Reshaping a minibinder against a Vigna FAS1 domain

The target was a FAS1 domain-containing protein from Vigna: MVDPTSSTPSPPTQQINNNFDGLIGATYFGALISILSSDNGTVPPFSATIFLPRDPALDRPVPDPLLLPYHVVPQRLSFSDLLLLSRRARLPTLLTGKTISVTDNSPANFSIDHIPLIHPDLLSTPYLAVHGIQSFLNYSSDSG

The starting binder had 67 residues: SDEFLEALELLAQILKEEFIKEMEEMFEQIDENDEEALKFIESEMEEFDKFEEKFEKIMERMKKANQ

Predicted complex (target, then binder):
């Protein structure tokens, strides 16, 4: 029997489950690499906002060259800028003809395409704003 | 643009530094006999090394395409 560990609960297992959303590096580094490595020729804009999805560590996505352009808005929008958008505002993306929609604009529950923004302002430079979102955005939906 | 790519490199550096710090803190808190937790850390570190190598290649590609 290789697994009698149920009788001896471990703090790291419980800590991982309770604190994983607070682990910035573990949550986003793999996702950054996955979304960038699946890209096929997206041209870097002058300024942008990236909505970086939480790392799906157990369920790596199939490579999809359209993921990066759909997660990038060619305008720098900090979290304070995002909060000025009206509910149902639509943002252009680098994926031609596809937009993302502000579905909740409250500070505590901000969401785009119904995906919660869970780590605002991961990075804020004059040229790039990056926000962590709960999961990948789905460009195949009729809304957007 | 060069500024966008520099910002991406900064983002990756911040995430790498946070990842290492998080794994070190986790390792310091676990029981050395907790094989499942140790395997989790080892797996994350192995994937981290693979992703770091990929990031360097991705940035080289994007820098050439940007010029």
């Amino acid at each position: 029997m290789v697994d009698p560990t149920s009788s001896t609960p471990s703090p790291p297992t419980q800590q991982i489950n309770n604190n994983f959303d607070g682990l910035i590096g573990a949550t986003y580094f793999g996702a950054l690499i996955s979304i960038l490595s699946s890209d096929n020729g997206t041209v870097p804009p002058f300024s942008a906002t990236i909505f970086l999805p939480r790392d799906p560590a157990l369920d790596r996505p199939v490579p999809d060259p359209l993921l990066l352009p759909y997660h990038v808005v060619p305008q720098r929008l900090s979290f304070s800028d995002l909060l000025l958008l009206s509910r149902r505002a639509r943002l252009p993306t680098l994926l031609t003809g596809k937009t993302i929609s502000v579905t909740d604009n409250s500070p505590a529950n901000f969401s785009i395409d119904h995906i919660p923004l869970i780590h605002p302002d991961l990075l804020s430079t004059p040229y790039l704003a990056v926000h962590g979102i709960q999961s990948f955005l789905n460009y195949s939906s009729d809304s957007g | 643009s060069d500024e966008f790519l520099e910002a991406l490199e900064l983002l990756a550096q911040i995430l790498k530094e946070e990842f290492i710090k998080e794994m070190e803190e986790m390792f310091e808190q676990i029981d050395e006999n907790d094989e499942e937790a140790l395997k989790f850390i080892e797996s994350e570190m192995e994937e981290f090394d693979k992703f770091e190598e990929k990031f360097e290649k991705i940035m080289e590609r994007m820098k050439k395409a940007n010029q």

The binder's two helices lay across a largely nonpolar site, comprising the target's helical Ile24 to Ser37, a loop around Pro44 and a stretch from Leu122 to Val130. All structures here were modeled, and every verdict on binding is a prediction drawn from those models, not a measurement. Each candidate was built on and compared with the best design so far, called the template.

The first candidate combined Phe4→Met and Ile20→Leu in helix 1. Phe4 had rested on the target's Pro44, Pro45, Ala48, Ile50 and Leu128, while Ile20 had no steady partner. The computed outcome was positive for binding, and this became the template. Met4 reached the target's Val43, Tyr127 and Leu128, and Leu20 stayed uninvolved. Flexible methionine may have fitted better, though neither change was tried alone.

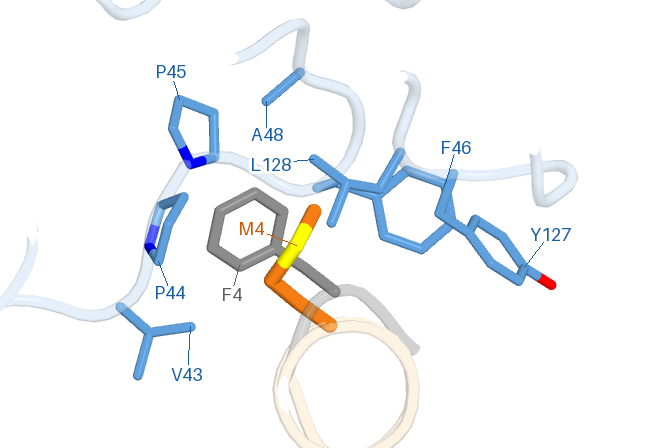
Phe4→Met near the target's Val43, Pro44, Tyr127 and Leu128, with the old side chain gray, the new one orange and target residues blue. These views use one predicted model apiece and draw its polar contacts as dashes; some don't hold up in repeat predictions, and the text doesn't count them.

Next came Glu3→Asn, Leu8→Ile, Leu15→His and Phe40→Met. On the target, Glu3 had touched Tyr127, Leu8 had met Leu36 and Leu128, Leu15 had covered Tyr28 and Phe29, and Phe40 had reached Phe20. With these changes, predicted affinity fell sharply. No reliable binding position emerged. Polar histidine against two aromatic rings was one plausible cause among several.

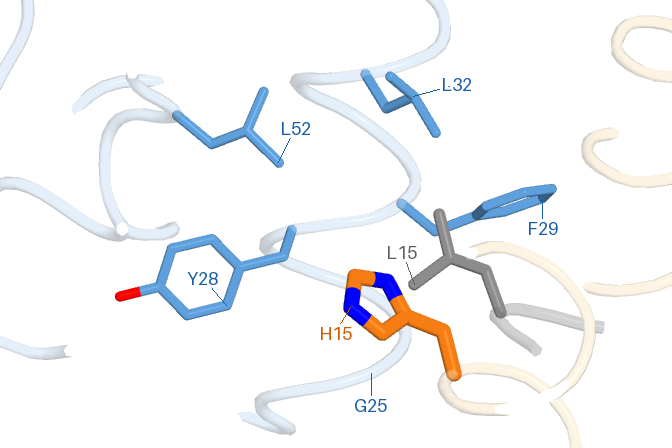
Leu15→His beside the target's Tyr28, Phe29 and Leu32.

Ala7→Asp altered a small helix 1 residue lying on the target's Leu128. The binder was predicted to hold on about as tightly as the template. Asp7 kept that contact and hydrogen-bonded to the target's Thr125, perhaps just repaying the cost of partly burying a charge.

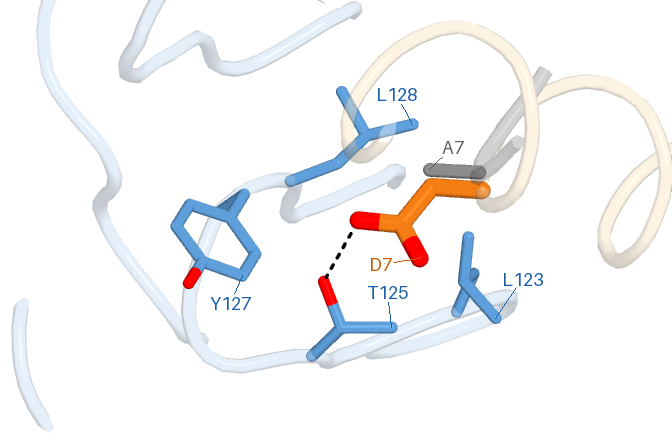
Ala7→Asp with the target's Thr125 and Leu128.

Ile14→Val shortened a helix 1 side chain that only grazed the target's Leu122 and Leu123. Modeled binding was essentially unchanged. Valine grazed the same pair, so the missing carbon had probably contributed little.

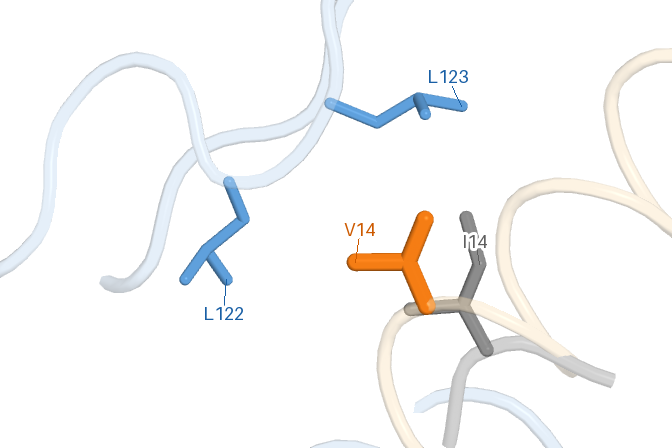
Ile14→Val opposite the target's Leu122 and Leu123.

Ala7→Glu revisited the alanine on the target's Leu128. The prediction classed it as affinity-lowering. Glu7 hydrogen-bonded to the target's Thr125 and the backbone of Tyr127 and Leu128, but the binder's Met4 lost the target's Val43. Being longer than aspartate, glutamate may have disturbed neighboring packing, at a cost the new bonds did not cover.

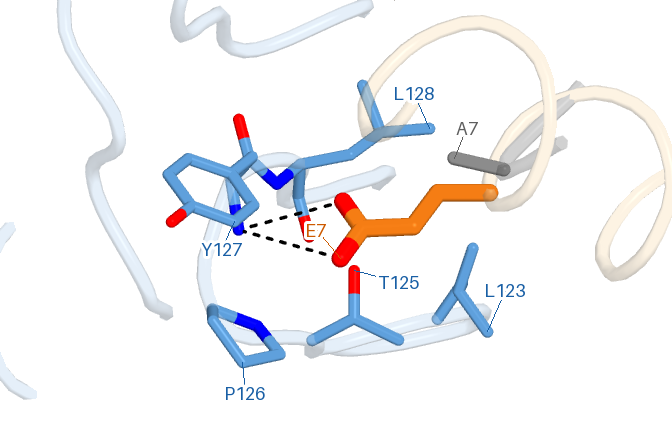
Ala7→Glu among the target's Thr125, Tyr127 and Leu128.

Leu8→Phe and Leu15→Gly replaced the leucines facing the target's Leu36 and Leu128, and its Tyr28 and Phe29, respectively. In predicted binding, this was a long step backward. The model could not place the binder confidently. Phenylalanine may have crowded its spot, or glycine may have left a hole and loosened the helix.

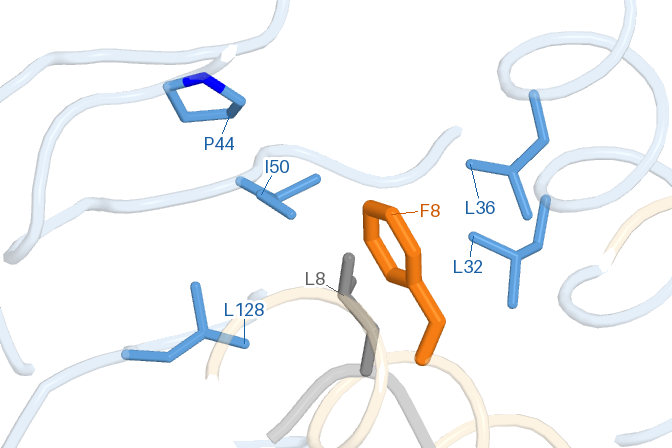
Leu8→Phe near the target's Leu32, Leu36 and Leu128.

Another candidate joined Ala7→Ser with Glu47→Leu, Phe48→Tyr and Phe55→Trp in helix 2. Ala7 had touched the target's Leu128, and Glu47 had sat near its similarly charged Asp59. Phe48 had met the target's Ala26 and Phe29, and Phe55 its Phe29 and Leu36. The computed result was flat. Ser7 hydrogen-bonded to the target's Thr125 and Trp55 added its Leu32, while Leu47 and Tyr48 had no steady partners. Gains and losses may have canceled.

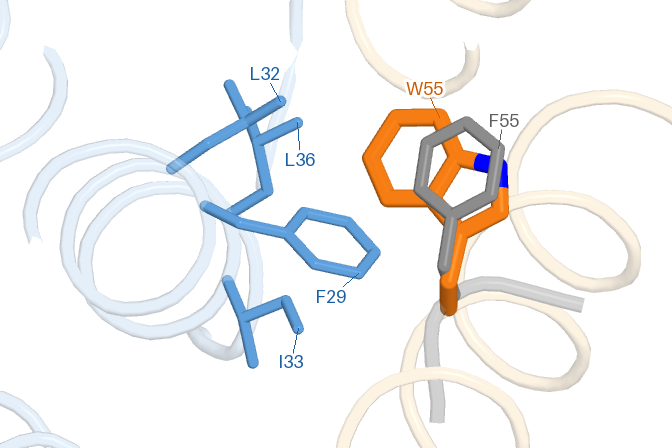
Phe55→Trp against the target's Phe29, Leu32 and Leu36.

Leu10→Arg and Phe48→Trp changed residues resting, respectively, on the target's Leu123 and on its Ala26 and Phe29. Expected affinity held steady. Arg10 still met the target's Leu123, presumably through its nonpolar stem, and Trp48 added its Gly25. Both replacements apparently preserved the existing packing.

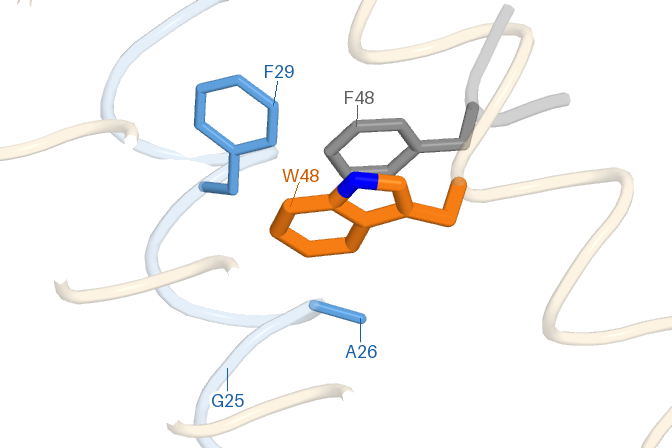
Phe48→Trp over the target's Gly25, Ala26 and Phe29.

Leu8→Ser came alone, replacing the side chain against the target's Leu36 and Leu128. The modeled binder held on far more loosely than the template. Ser8 merely brushed the target's Leu32 and Leu36, and the binder's Met4 lost its grip on the target's Val43, Tyr127 and Leu128. Leucine had probably anchored this whole end of helix 1, which a small polar residue could not do.

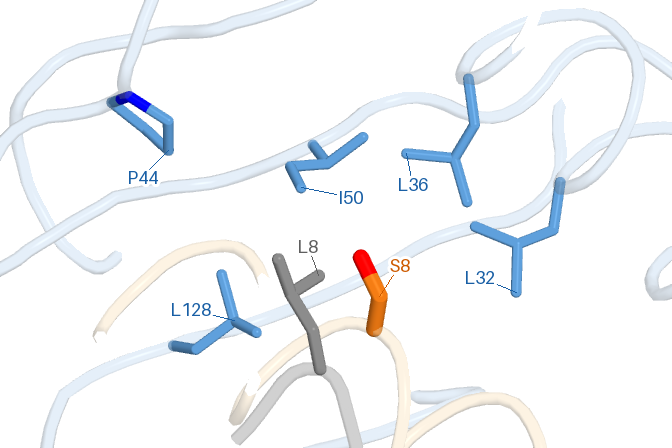
Leu8→Ser facing the target's Leu32, Leu36 and Leu128.

Ile58→Asp changed a helix 2 residue seated on the target's Ile33 and Leu36. Predicted binding was impaired. Asp58 kept the target's Leu36 and hydrogen-bonded to its Ser37, but gave up Ile33. The bond was likely a poor trade for putting a charge on a greasy surface.

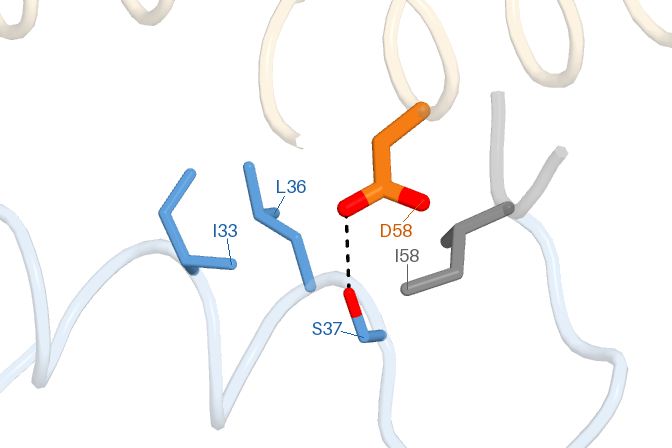
Ile58→Asp by the target's Ile33, Leu36 and Ser37.

Leu8→Ile was then paired with Phe40→Leu. Leu8 had contacted the target's Leu36 and Leu128, and Phe40 its Phe20. The pair was computed to lower affinity. The binder shifted, Ile8 traded the target's Leu128 for Val43, and Leu40 had no steady contact. Isoleucine's different branching or the missing ring could have been responsible.

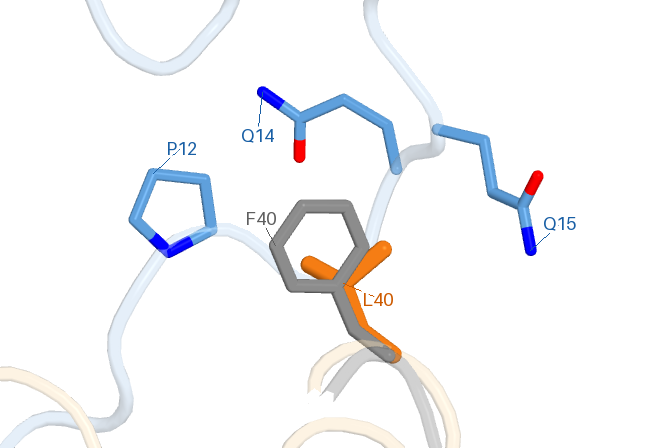
Phe40→Leu with the target's Pro12, Gln14 and Gln15, the old binder laid onto the new pose.

Ile14→Val returned alongside Glu18→Met, Ala37→Met and Glu47→Lys. Ile14 had skimmed the target's Leu122 and Leu123, Glu18 had touched its Gly25, Ala37 had no steady partner, and Glu47 lay near its Asp59. The set was a predicted improvement and became the template. Met18 packed against the target's Ile24, Tyr28 and Leu122, and Lys47 brushed its Gly22 and Ala26, while Val14 and Met37 contributed little contact. Since Ile14→Val alone had been neutral, added nonpolar packing at 18 and relief of repulsion at 47 were plausible but unseparated causes.

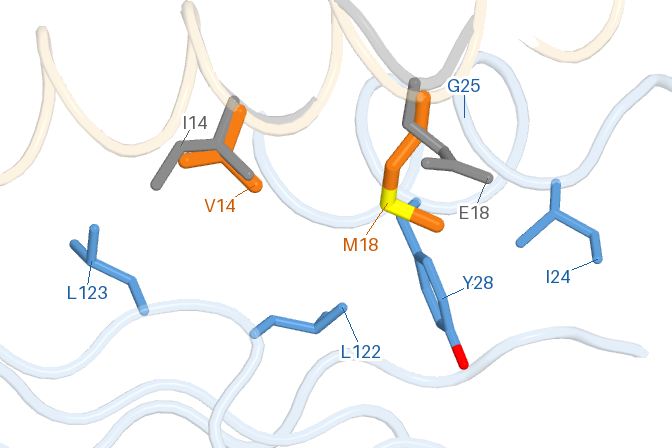
Glu18→Met and Ile14→Val near the target's Ile24, Tyr28, Leu122 and Leu123, the old binder laid onto the new pose.

Met4→Phe, Met23→Val, Gln29→Asn and Phe51→Glu followed. Met4 had touched the target's Ser47, Tyr127 and Leu128, Met23 its Leu23, and Phe51 its Phe29, Gly30 and Ile33, while Gln29 had no steady contact. Computed against the template, binding came out level. Phe4 reached the target's Pro44 and Pro45, Val23 scarcely met its Leu23, and Asn29 stayed free. Glu51 kept the target's Phe29 and gained Leu58 but lost Gly30 and Ile33. Opposing effects may have been hidden in the total.

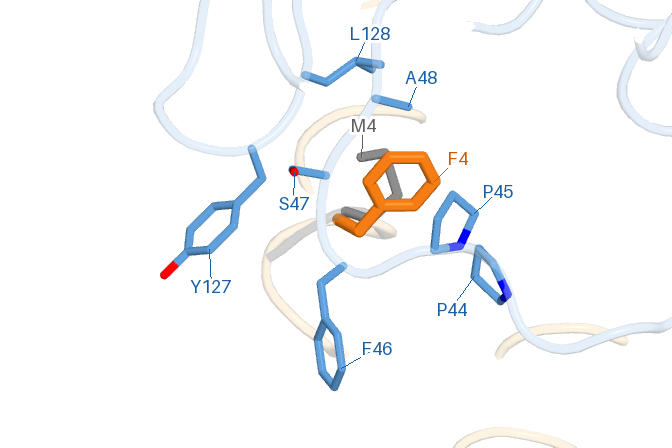
Met4→Phe beside the target's Pro44, Pro45, Ala48 and Leu128.

The next candidate carried Ala7→Phe, Val14→Leu, Met37→Phe and Ile58→Glu. Ala7 had sat on the target's Leu128, Val14 had grazed its Leu122 and Leu123, and Ile58 had covered its Ile33 and Leu36. Met37 lacked a steady partner. Predicted affinity dropped steeply, and no trustworthy complex emerged. Bulk at 7 and charge at 58 were both suspects, given the earlier single changes there.

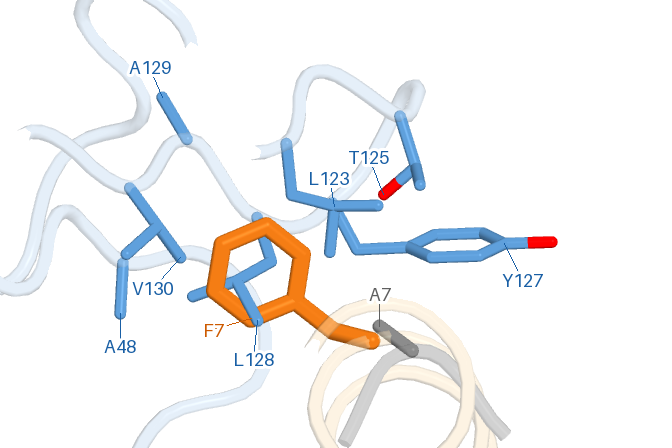
Ala7→Phe near the target's Leu123, Thr125 and Leu128, the variant laid onto the earlier design's pose.

Met23→Val was then tried alone, shortening a helix 1 residue that lay against the target's Leu23. The binder was predicted to hold on more tightly, and this became the template. Val23 hardly touched that leucine, so the contacts did not explain the gain.

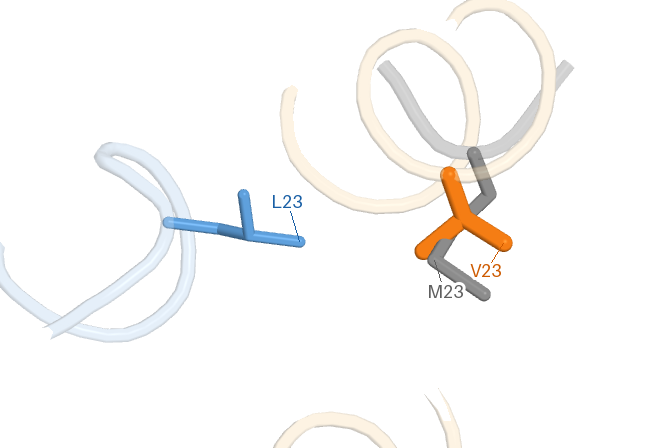
Met23→Val next to the target's Leu23.

Leu15→Ile altered the residue on the target's Tyr28 and Phe29. Modeled binding stayed about the same. Ile15 kept both rings and added the target's Gly25, while the binder's Met18 lost the target's Ile24. A similarly sized nonpolar side chain apparently sufficed.

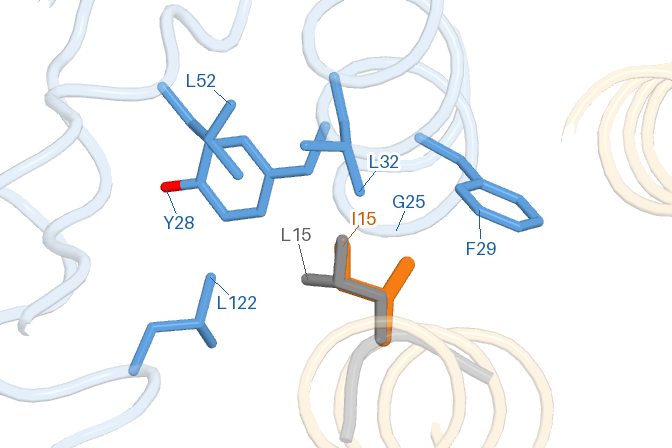
Leu15→Ile against the target's Gly25, Tyr28 and Phe29.

The best design overall carried Phe4→Met, Ile14→Val, Glu18→Met, Ile20→Leu, Met23→Val, Ala37→Met and Glu47→Lys. It had a confidently modeled interface and was predicted to bind far better than the start: SDEMLEALELLAQVLKEMFLKEVEEMFEQIDENDEEMLKFIESEMEKFDKFEEKFEKIMERMKKANQ

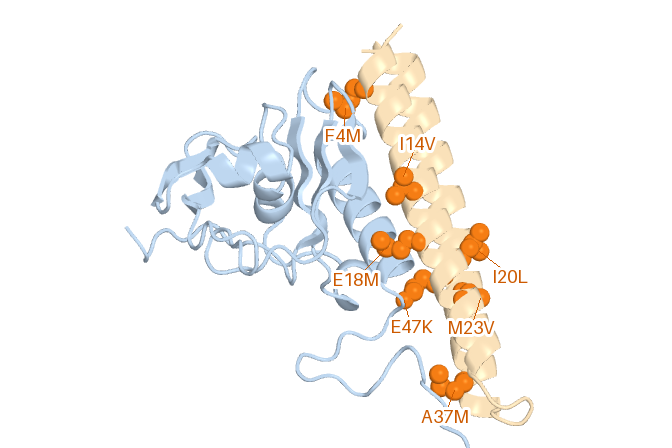
The final complex, with the target pale blue, the binder pale orange and side chains differing from the start as orange spheres.

For this target, the predictions favored a continuous nonpolar face. On binder helix 1, that meant leucine at 8 against the target's Leu36, and leucine or isoleucine at 15 against its Tyr28 and Phe29. Valine was preferred to methionine at 23. Methionines at 4 and 18 and lysine at 47 also came with gains, though only in combinations. The binder's Leu11 and Phe19 added packing, and its Glu22 and Glu44 hydrogen-bonded to the target's backbone from Leu23 to Gly25, but none of these was varied. On helix 2, aromatics at 48, 51 and 55 and isoleucine at 58 covered the target's Phe29, Ile33 and Leu36.

The predictions disfavored a small polar residue at binder position 8, an acid at 58 and glutamate at 7, where shorter side chains were tolerated. New hydrogen bonds at 7 and 58 brought no predicted gain, so preserving the nonpolar fit looked like the better priority.